# A Helical Minibinder Against a Nonlabens DUF1573 Protein

A phenylalanine was the only aromatic residue in the binding site of this target, a DUF1573 domain-containing protein from Nonlabens. The site spanned strands bearing aliphatic side chains, threonines and lysines, together with a loop of small residues. The binder was a three-helix protein of 64 residues. Every structure and binding effect described here was computed rather than measured.

Target sequence: MKPILILISTLFIGYSSLAQTAEMTSIEFENKVIDYGSIKKGEDGKRTFVFTNTGNAPFVVSDIFSSCTCDVISKPEMPIAPGEKGKIVVTYDTKKLGPIVKTLTVKGNIPQGIIPLKLKGVVVE

Starting binder: DEEEEHNRKFVSIVKEQAELYLKQGNPEEAIEYVKEMIEEAIQDGNPRLAKKLIILLIEVLKLL

Predicted complex (target, then binder):
Amino acid sequence: MKPILILISTLFIGYSSLAQTAEMTSIEFENKVIDYGSIKKGEDGKRTFVFTNTGNAPFVVSDIFSSCTCDVISKPEMPIAPGEKGKIVVTYDTKKLGPIVKTLTVKGNIPQGIIPLKLKGVVVE
Amino acid sequence: DEEEEHNRKFVSIVKEQAELYLKQGNPEEAIEYVKEMIEEAIQDGNPRLAKKLIILLIEVLKLL
Repeated sequence: MKPILILISTLFIGYSSLAQTAEMTSIEFENKVIDYGSIKKGEDGKRTFVFTNTGNAPFVVSDIFSSCTCDVISKPEMPIAPGEKGKIVVTYDTKKLGPIVKTLTVKGNIPQGIIPLKLKGVVVE
Repeated sequence: DEEEEHNRKFVSIVKEQAELYLKQGNPEEAIEYVKEMIEEAIQDGNPRLAKKLIILLIEVLKLL
């Protein structure tokens, strides 16, 4: 009489999926504020925030929010290892004249909860 | 209604951070943060979001 153990192992292969890391880490941005100055309408609004994982666990960006769904935000898709750098790329729509006042809210496994990043400046003719 | 869901999620994130500032003994930072988010919502032409954030600001001020 032999139990069939092969079925159990095949089920485990299907379940070794997404292990979420809950351990907190620390990050440091090179700059939390990007000032476009006076940028002309239609000029390139692409800017990059650079940070370093200064903690002892992988850093995961769980979300990046702004007040408007129209912003273009690129975030790391993979965890950032301790000591490594990561990038957050934003593209501000410079077709709209006037003040640039935008906060990007970066959420991840850090004790501060979020880190606000700021875009400043003015779009001119 | 995707815009309303986005607005509710955004307000929840702002509230969580403002409450963290208050727990850290930084009420001026909580107030300034929510005020900045209101200004952004107004600039974006989103009065529904701005209204929700103004209500949040009042709630923060009541805890002082």

Initially, binder helix 1 ran from the target's S66–T69 loop past F65 to I114, while helix 2 lay against target K102 and T103. All substitutions were in the binder. Each design was built on and compared with the baseline, the best design up to that point.

## Q17K/E36R/N46R/L49F

As far as predicted binding went, Q17K/E36R/N46R/L49F was detrimental. Binder Q17 had hydrogen-bonded to the backbone of target I114, E36 had paired with target K118, and L49 and, marginally, N46 had met target S67. The variant could not be placed reliably. Added positive charge may have suited this lysine-bearing surface poorly, but no substitution could be blamed individually.

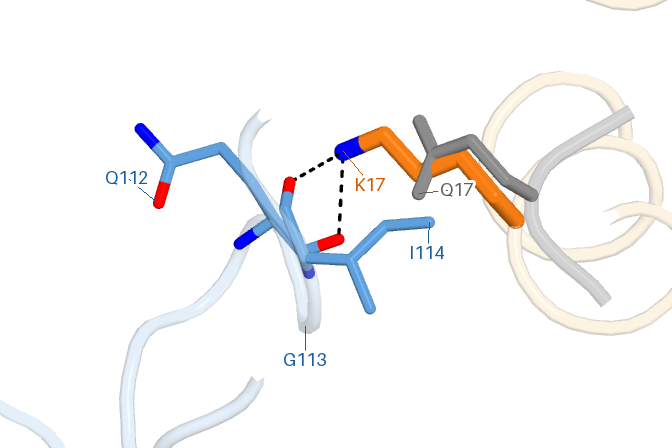
Q17K near target Q112, G113 and I114, with the old side chain gray, the new one orange and target residues blue. Dashes in these pictures mark polar contacts in a single prediction; a bond that most other predictions lack is treated as absent in the text.

## H6E

It seemed from the model that H6E was unfavorable to binding. The histidine had hydrogen-bonded to the backbone of target S66 and rested against S67, C68 and T69. With glutamate, no credible complex emerged. A carboxylate cannot donate a hydrogen bond to a backbone carbonyl and is costly to bury, which may explain the loss.

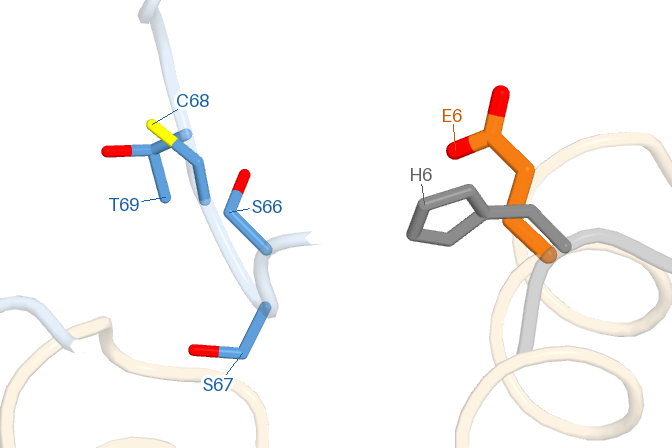
H6E beside target S66, S67, C68 and T69.

## E36K

By the model's reckoning, the E36K variant was about as good a binder as the baseline. A salt bridge with target K118 gave way to neighboring positive charges, so that ion pair apparently contributed little. The starting design remained the baseline.

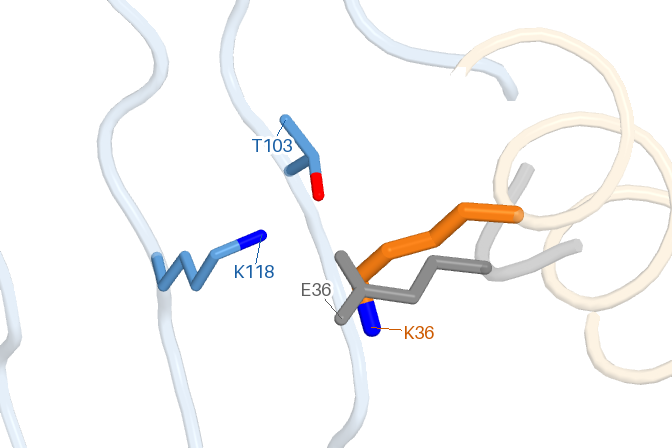
E36K with target T103 and K118.

## E39Y/Q43N

The modelled interface after E39Y/Q43N was plausibly more stable, and this design became the baseline. Binder E39 had lacked a consistent partner, whereas tyrosine lay against target V101. The shorter N43 preserved glutamine's hydrogen bond to the backbone of target P99. Covering a valine with an aromatic ring offered a likely explanation, although the substitutions were not tested separately.

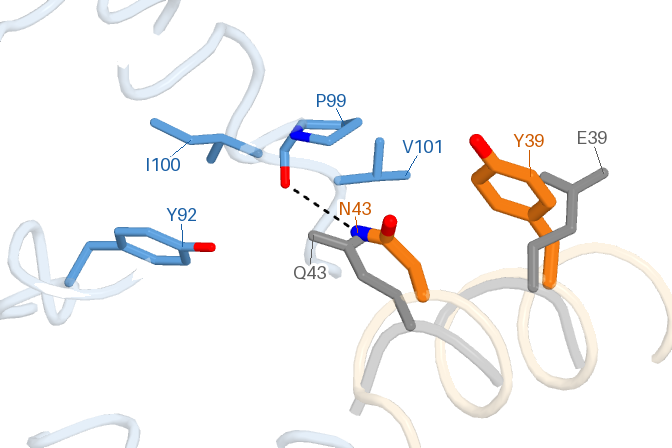
E39Y/Q43N with target Y92, P99, I100 and V101.

## D1G/H6N/I13V/D44E

Here D1G/H6N/I13V/D44E raised predicted binding greatly, and all four substitutions were carried forward. Binder N6 kept the hydrogen bond to the target's S66 backbone and the contact with T69, but left S67. V13 stayed on target F65 and met T105 instead of K107. E44 retained the salt bridge to target K102, exchanging a hydrogen bond with S67 for contact with C68. Position 1 had no lasting contact in either form.

Elsewhere, binder E2, E16 and Q17 reached target T69, I114 and P116, respectively, while binder Y33 left I114. Helix 1 may have seated better, but the gain belonged to the set as a whole.

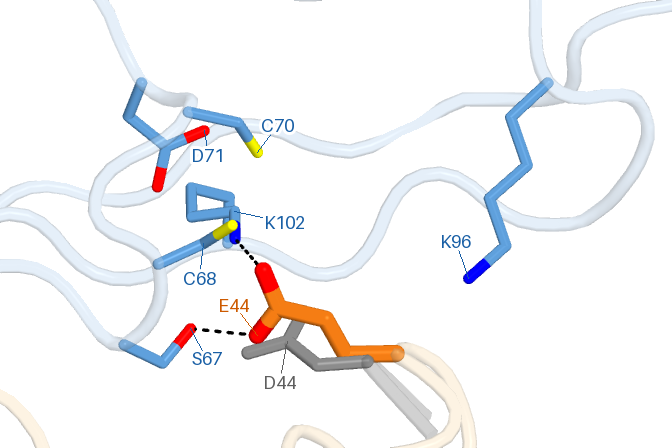
D44E among target S67, C68, D71 and K102.

## E16V/Q17Y/M37Y/L49S

In silico, E16V/Q17Y/M37Y/L49S sharply lowered affinity. The original residues had touched target I114, P116, T103 and S67, respectively, and the variant had no dependable binding arrangement. The tyrosines may have crowded the interface, or serine may have weakened the binder's core.

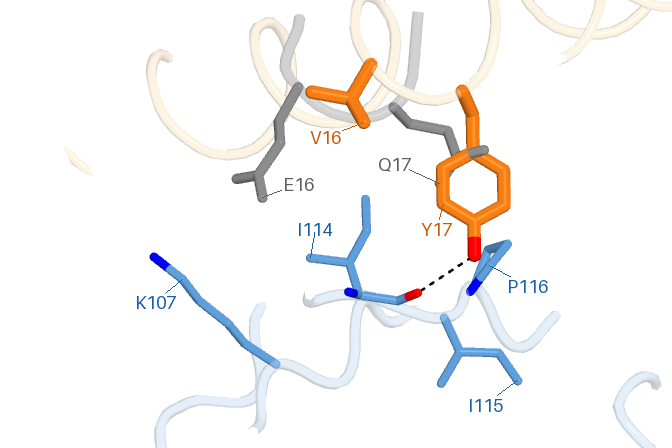
E16V/Q17Y near target K107, I114 and P116.

## E2N/F10L

For predicted binding, E2N/F10L was highly detrimental. Binder N2 only grazed target T69, and L10 kept phenylalanine's contact with target S67 but not S66. Binder E16 and L20 left target I114, and Q17 left P116. New hydrogen bonds from Q17 to the target backbone at Q112 and I114 did not compensate, nor did binder Y33 returning to I114. The broad ring at position 10 may have helped position the whole helix.

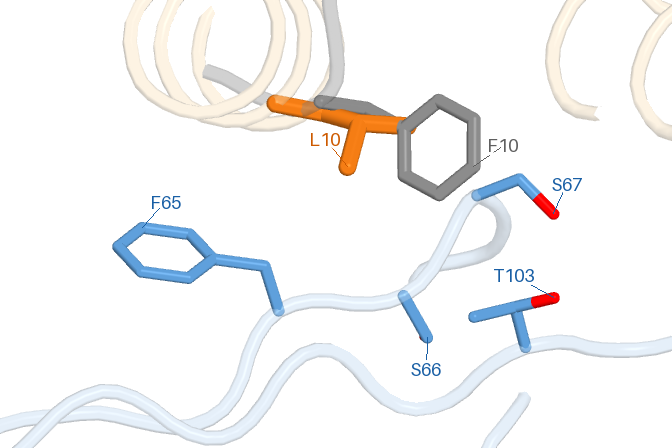
F10L with target F65, S66, S67 and T103.

## F10Y/V13T/E40P/L49Y

F10Y/V13T/E40P/L49Y appeared strongly unfavorable to computed binding, and no trustworthy complex was obtained. Binder F10 and L49 had flanked target S67, V13 had met F65 and T105, and E40 had hydrogen-bonded to S67 and T103. Proline would remove those polar interactions and probably distort helix 2, though the other substitutions may also have contributed.

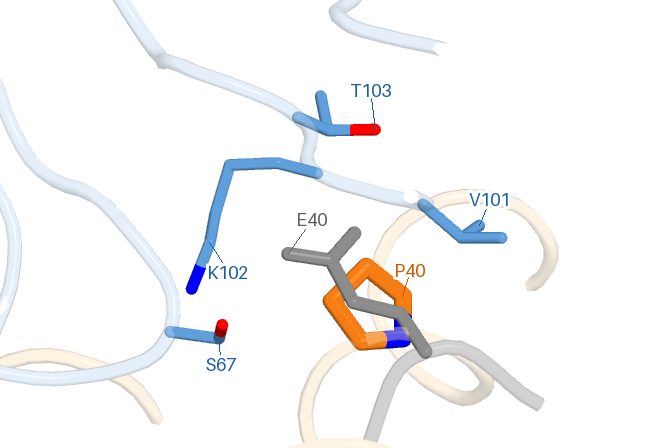
E40P beside target S67, V101, K102 and T103.

## E3Q

The model rated the E3Q variant roughly equal to the baseline as a binder, and it was not retained. Unlike the unengaged glutamate, glutamine hydrogen-bonded to target T69 and to the backbone of S67 and T69. Such bonds near a helix end may barely repay the cost of displacing water and ordering the side chain.

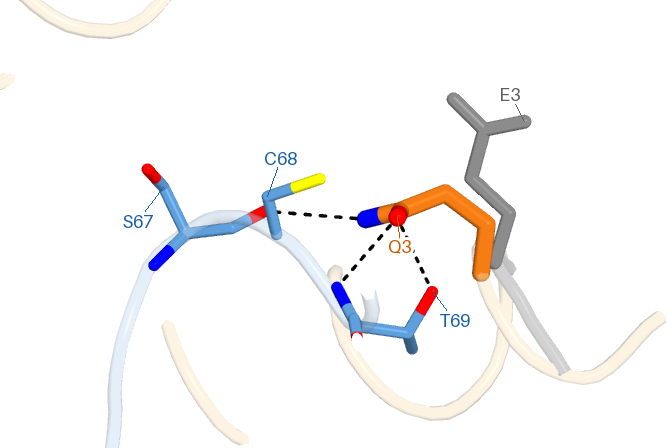
E3Q alongside target S67, C68 and T69.

## F10P/E16R/E44L/L49I

After F10P/E16R/E44L/L49I, the predicted interface was plausibly far less stable. Binder F10, E44 and L49 had surrounded the target's S66–C68 stretch, and E16 had touched I114. The variant's placement was uncertain. Proline likely disrupted helix 1, and leucine could not reproduce the salt bridge from E44 to target K102, but these effects were inseparable.

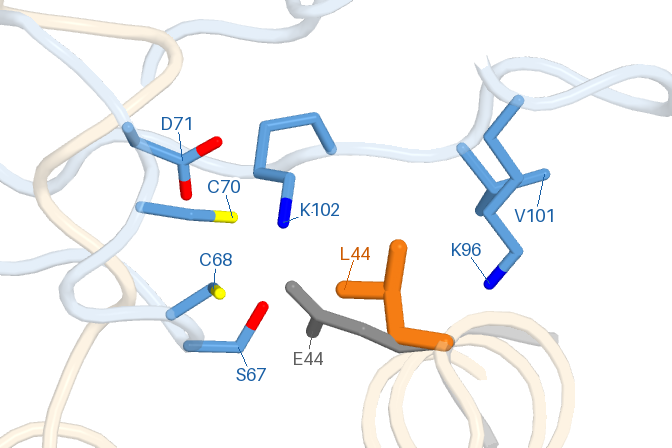
E44L, with the variant laid onto the baseline's pose, near target S67, C68, D71 and K102.

## Q17M

Here Q17M raised modelled binding and was adopted into the baseline. Glutamine had rested on target P116, whereas methionine covered both I114 and P116. A flexible, nonpolar side chain probably matched this hydrophobic patch better than an amide did.

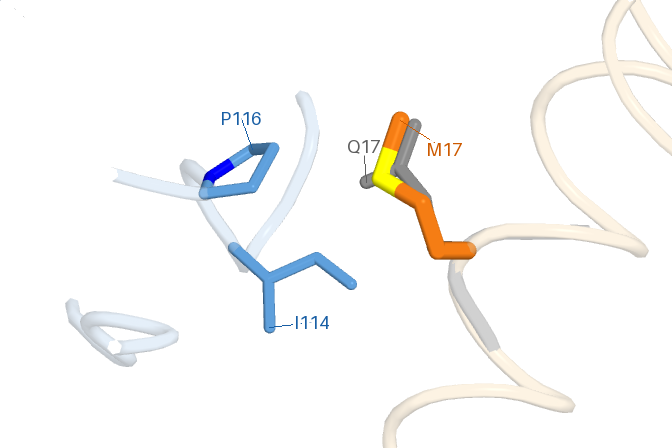
Q17M against target I114 and P116.

## E2I

In silico, E2I left affinity essentially unchanged, and the baseline stood. Isoleucine only brushed target T69, where glutamate had made fuller contact. Binder E44 also lost a hydrogen bond to target S67 present in this baseline, along with an unfavorable approach to D71. These changes may have offset each other, or position 2 may have mattered little.

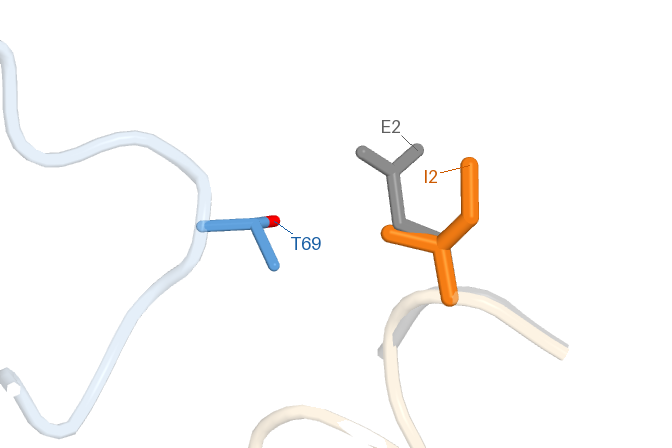
E2I next to target T69.

## N6A

Where predicted binding was concerned, N6A was severely detrimental. Alanine lost both the hydrogen bond to the target's S66 backbone and the contact with T69. Binder E2 also left T69, and the distant E16 and L20 left target I114. Asparagine thus appeared to anchor helix 1, with consequences along its length.

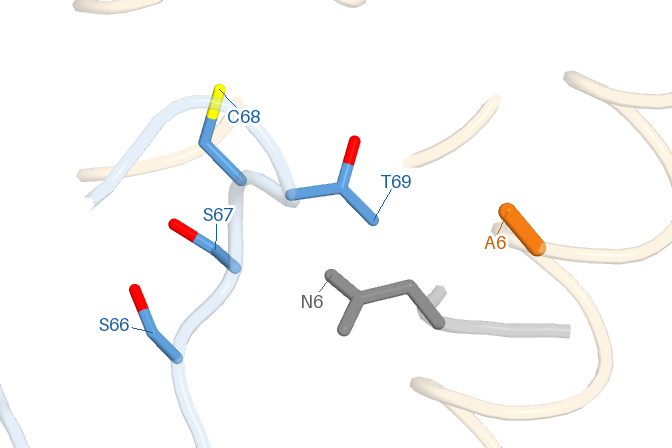
N6A facing target S66, S67, C68 and T69.

## E16D/M17L/Y33F/Y39S

The calculations suggested that E16D/M17L/Y33F/Y39S was very unfavorable to binding. Binder D16 scarcely reached target I114, while L17 kept only P116 and L20 lost I114. F33 touched target P116 more lightly than tyrosine had, and S39 no longer engaged V101. Several conservative substitutions and one larger truncation had together thinned the nonpolar contacts, the probable source of the decline.

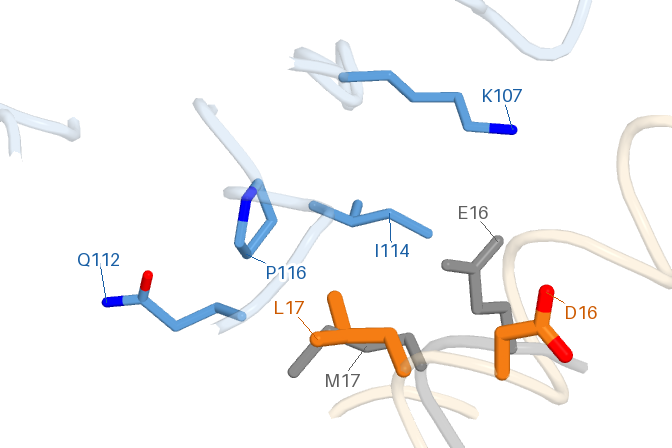
E16D/M17L near target K107, Q112, I114 and P116.

## E2R/N6S/F10H/M17F

By the model's estimate, the E2R/N6S/F10H/M17F variant was a much weaker binder than the baseline. The binder shifted, with R2 and S6 disengaged from the target loop. H10 traded target S66 for F65, and F17 traded P116 for F65 and T105. Binder K9, V13 and E16 lost contacts, while Y21, Q24 and Y33 found new ones. The result was consistent with losing the anchor at position 6, without isolating it.

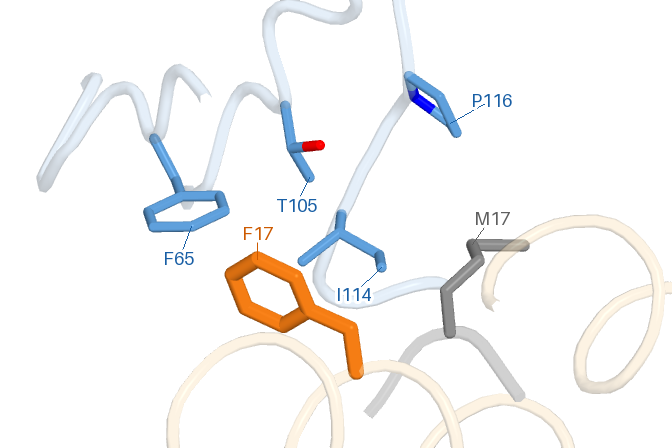
M17F with target F65, T105, I114 and P116.

## N6Y/Y33W

The computed interface after N6Y/Y33W was plausibly much less stable. Binder Y6 still hydrogen-bonded to the target's S66 backbone, and W33 added target T103 and T105 to its P116 contact. However, binder positions 2 and 6 left target T69, L20 left I114, and N43 lost its bond to P99. The larger rings may have propped the surfaces apart, so that preserving the S66 bond was insufficient.

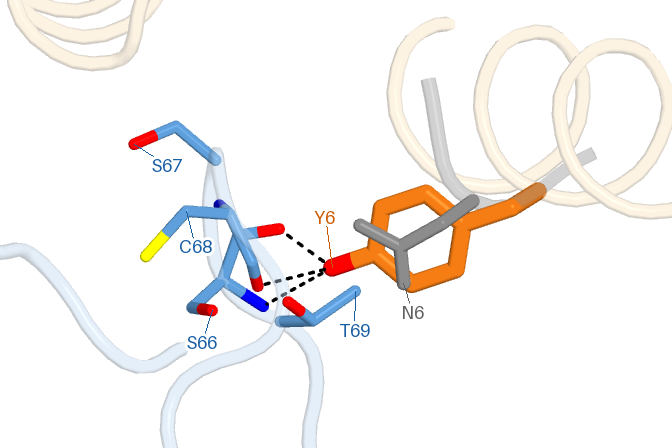
N6Y beside target S66, S67, C68 and T69.

## E40D

Here E40D lowered predicted binding, and the baseline was kept. Aspartate retained hydrogen bonds to target S67 and the T103 backbone and gained a salt bridge with K102. It lost the bond to the T103 side chain and the close packing against S67 and T103. Binder Y39 also left target V101, and E44 lost its bond to S67. Glutamate's extra methylene apparently supplied reach that a new ion pair could not replace.

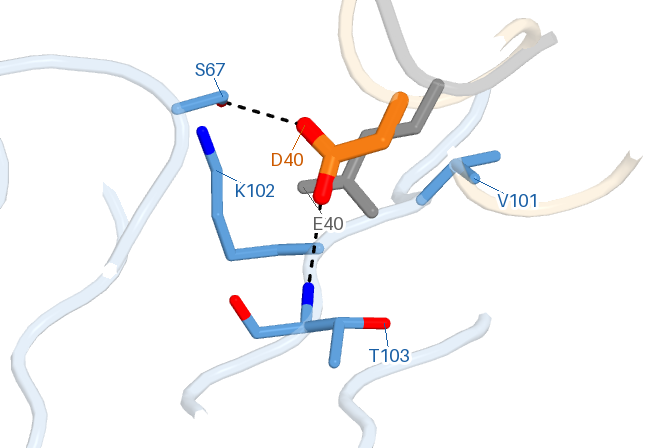
E40D among target S67, V101, K102 and T103.

## What the target favored

The best design overall carried D1G/H6N/I13V/Q17M/E39Y/Q43N/D44E. Its interface was modelled with confidence, and its predicted binding far exceeded that of the start.

Final binder: GEEEENNRKFVSVVKEMAELYLKQGNPEEAIEYVKEMIYEAINEGNPRLAKKLIILLIEVLKLL

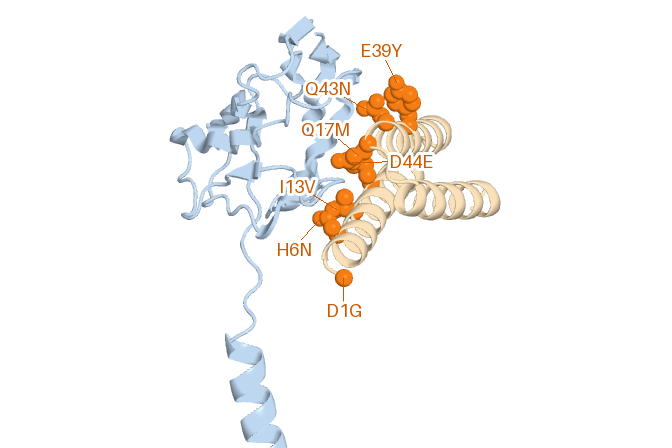
The final complex, with the target pale blue, the binder pale orange and side chains differing from the start shown as orange spheres.

The predictions favored a compact, neutral hydrogen-bond donor at binder position 6, with asparagine reaching both the target's S66 backbone and T69. They favored flexible, nonpolar methionine at 17, over target I114 and P116, and full-length glutamate at 40, spanning target S67 and T103. Single substitutions supported each of these preferences.

Evidence from combined substitutions pointed less directly to binder F10 against target S66 and S67, V13 against F65 and T105, Y39 over V101, N43 at the P99 backbone and E44 paired with K102. Binder positions 2, 3 and 36 tolerated the single changes tried.

The predictions argued against alanine or glutamate at position 6, a shorter acid at 40 and, more tentatively, helical prolines, bulkier rings at close contacts and reduced coverage of target I114. An added hydrogen bond or salt bridge was not enough to improve predicted binding, which appeared to depend on holding the target's loop and its nonpolar strand surfaces at the same time.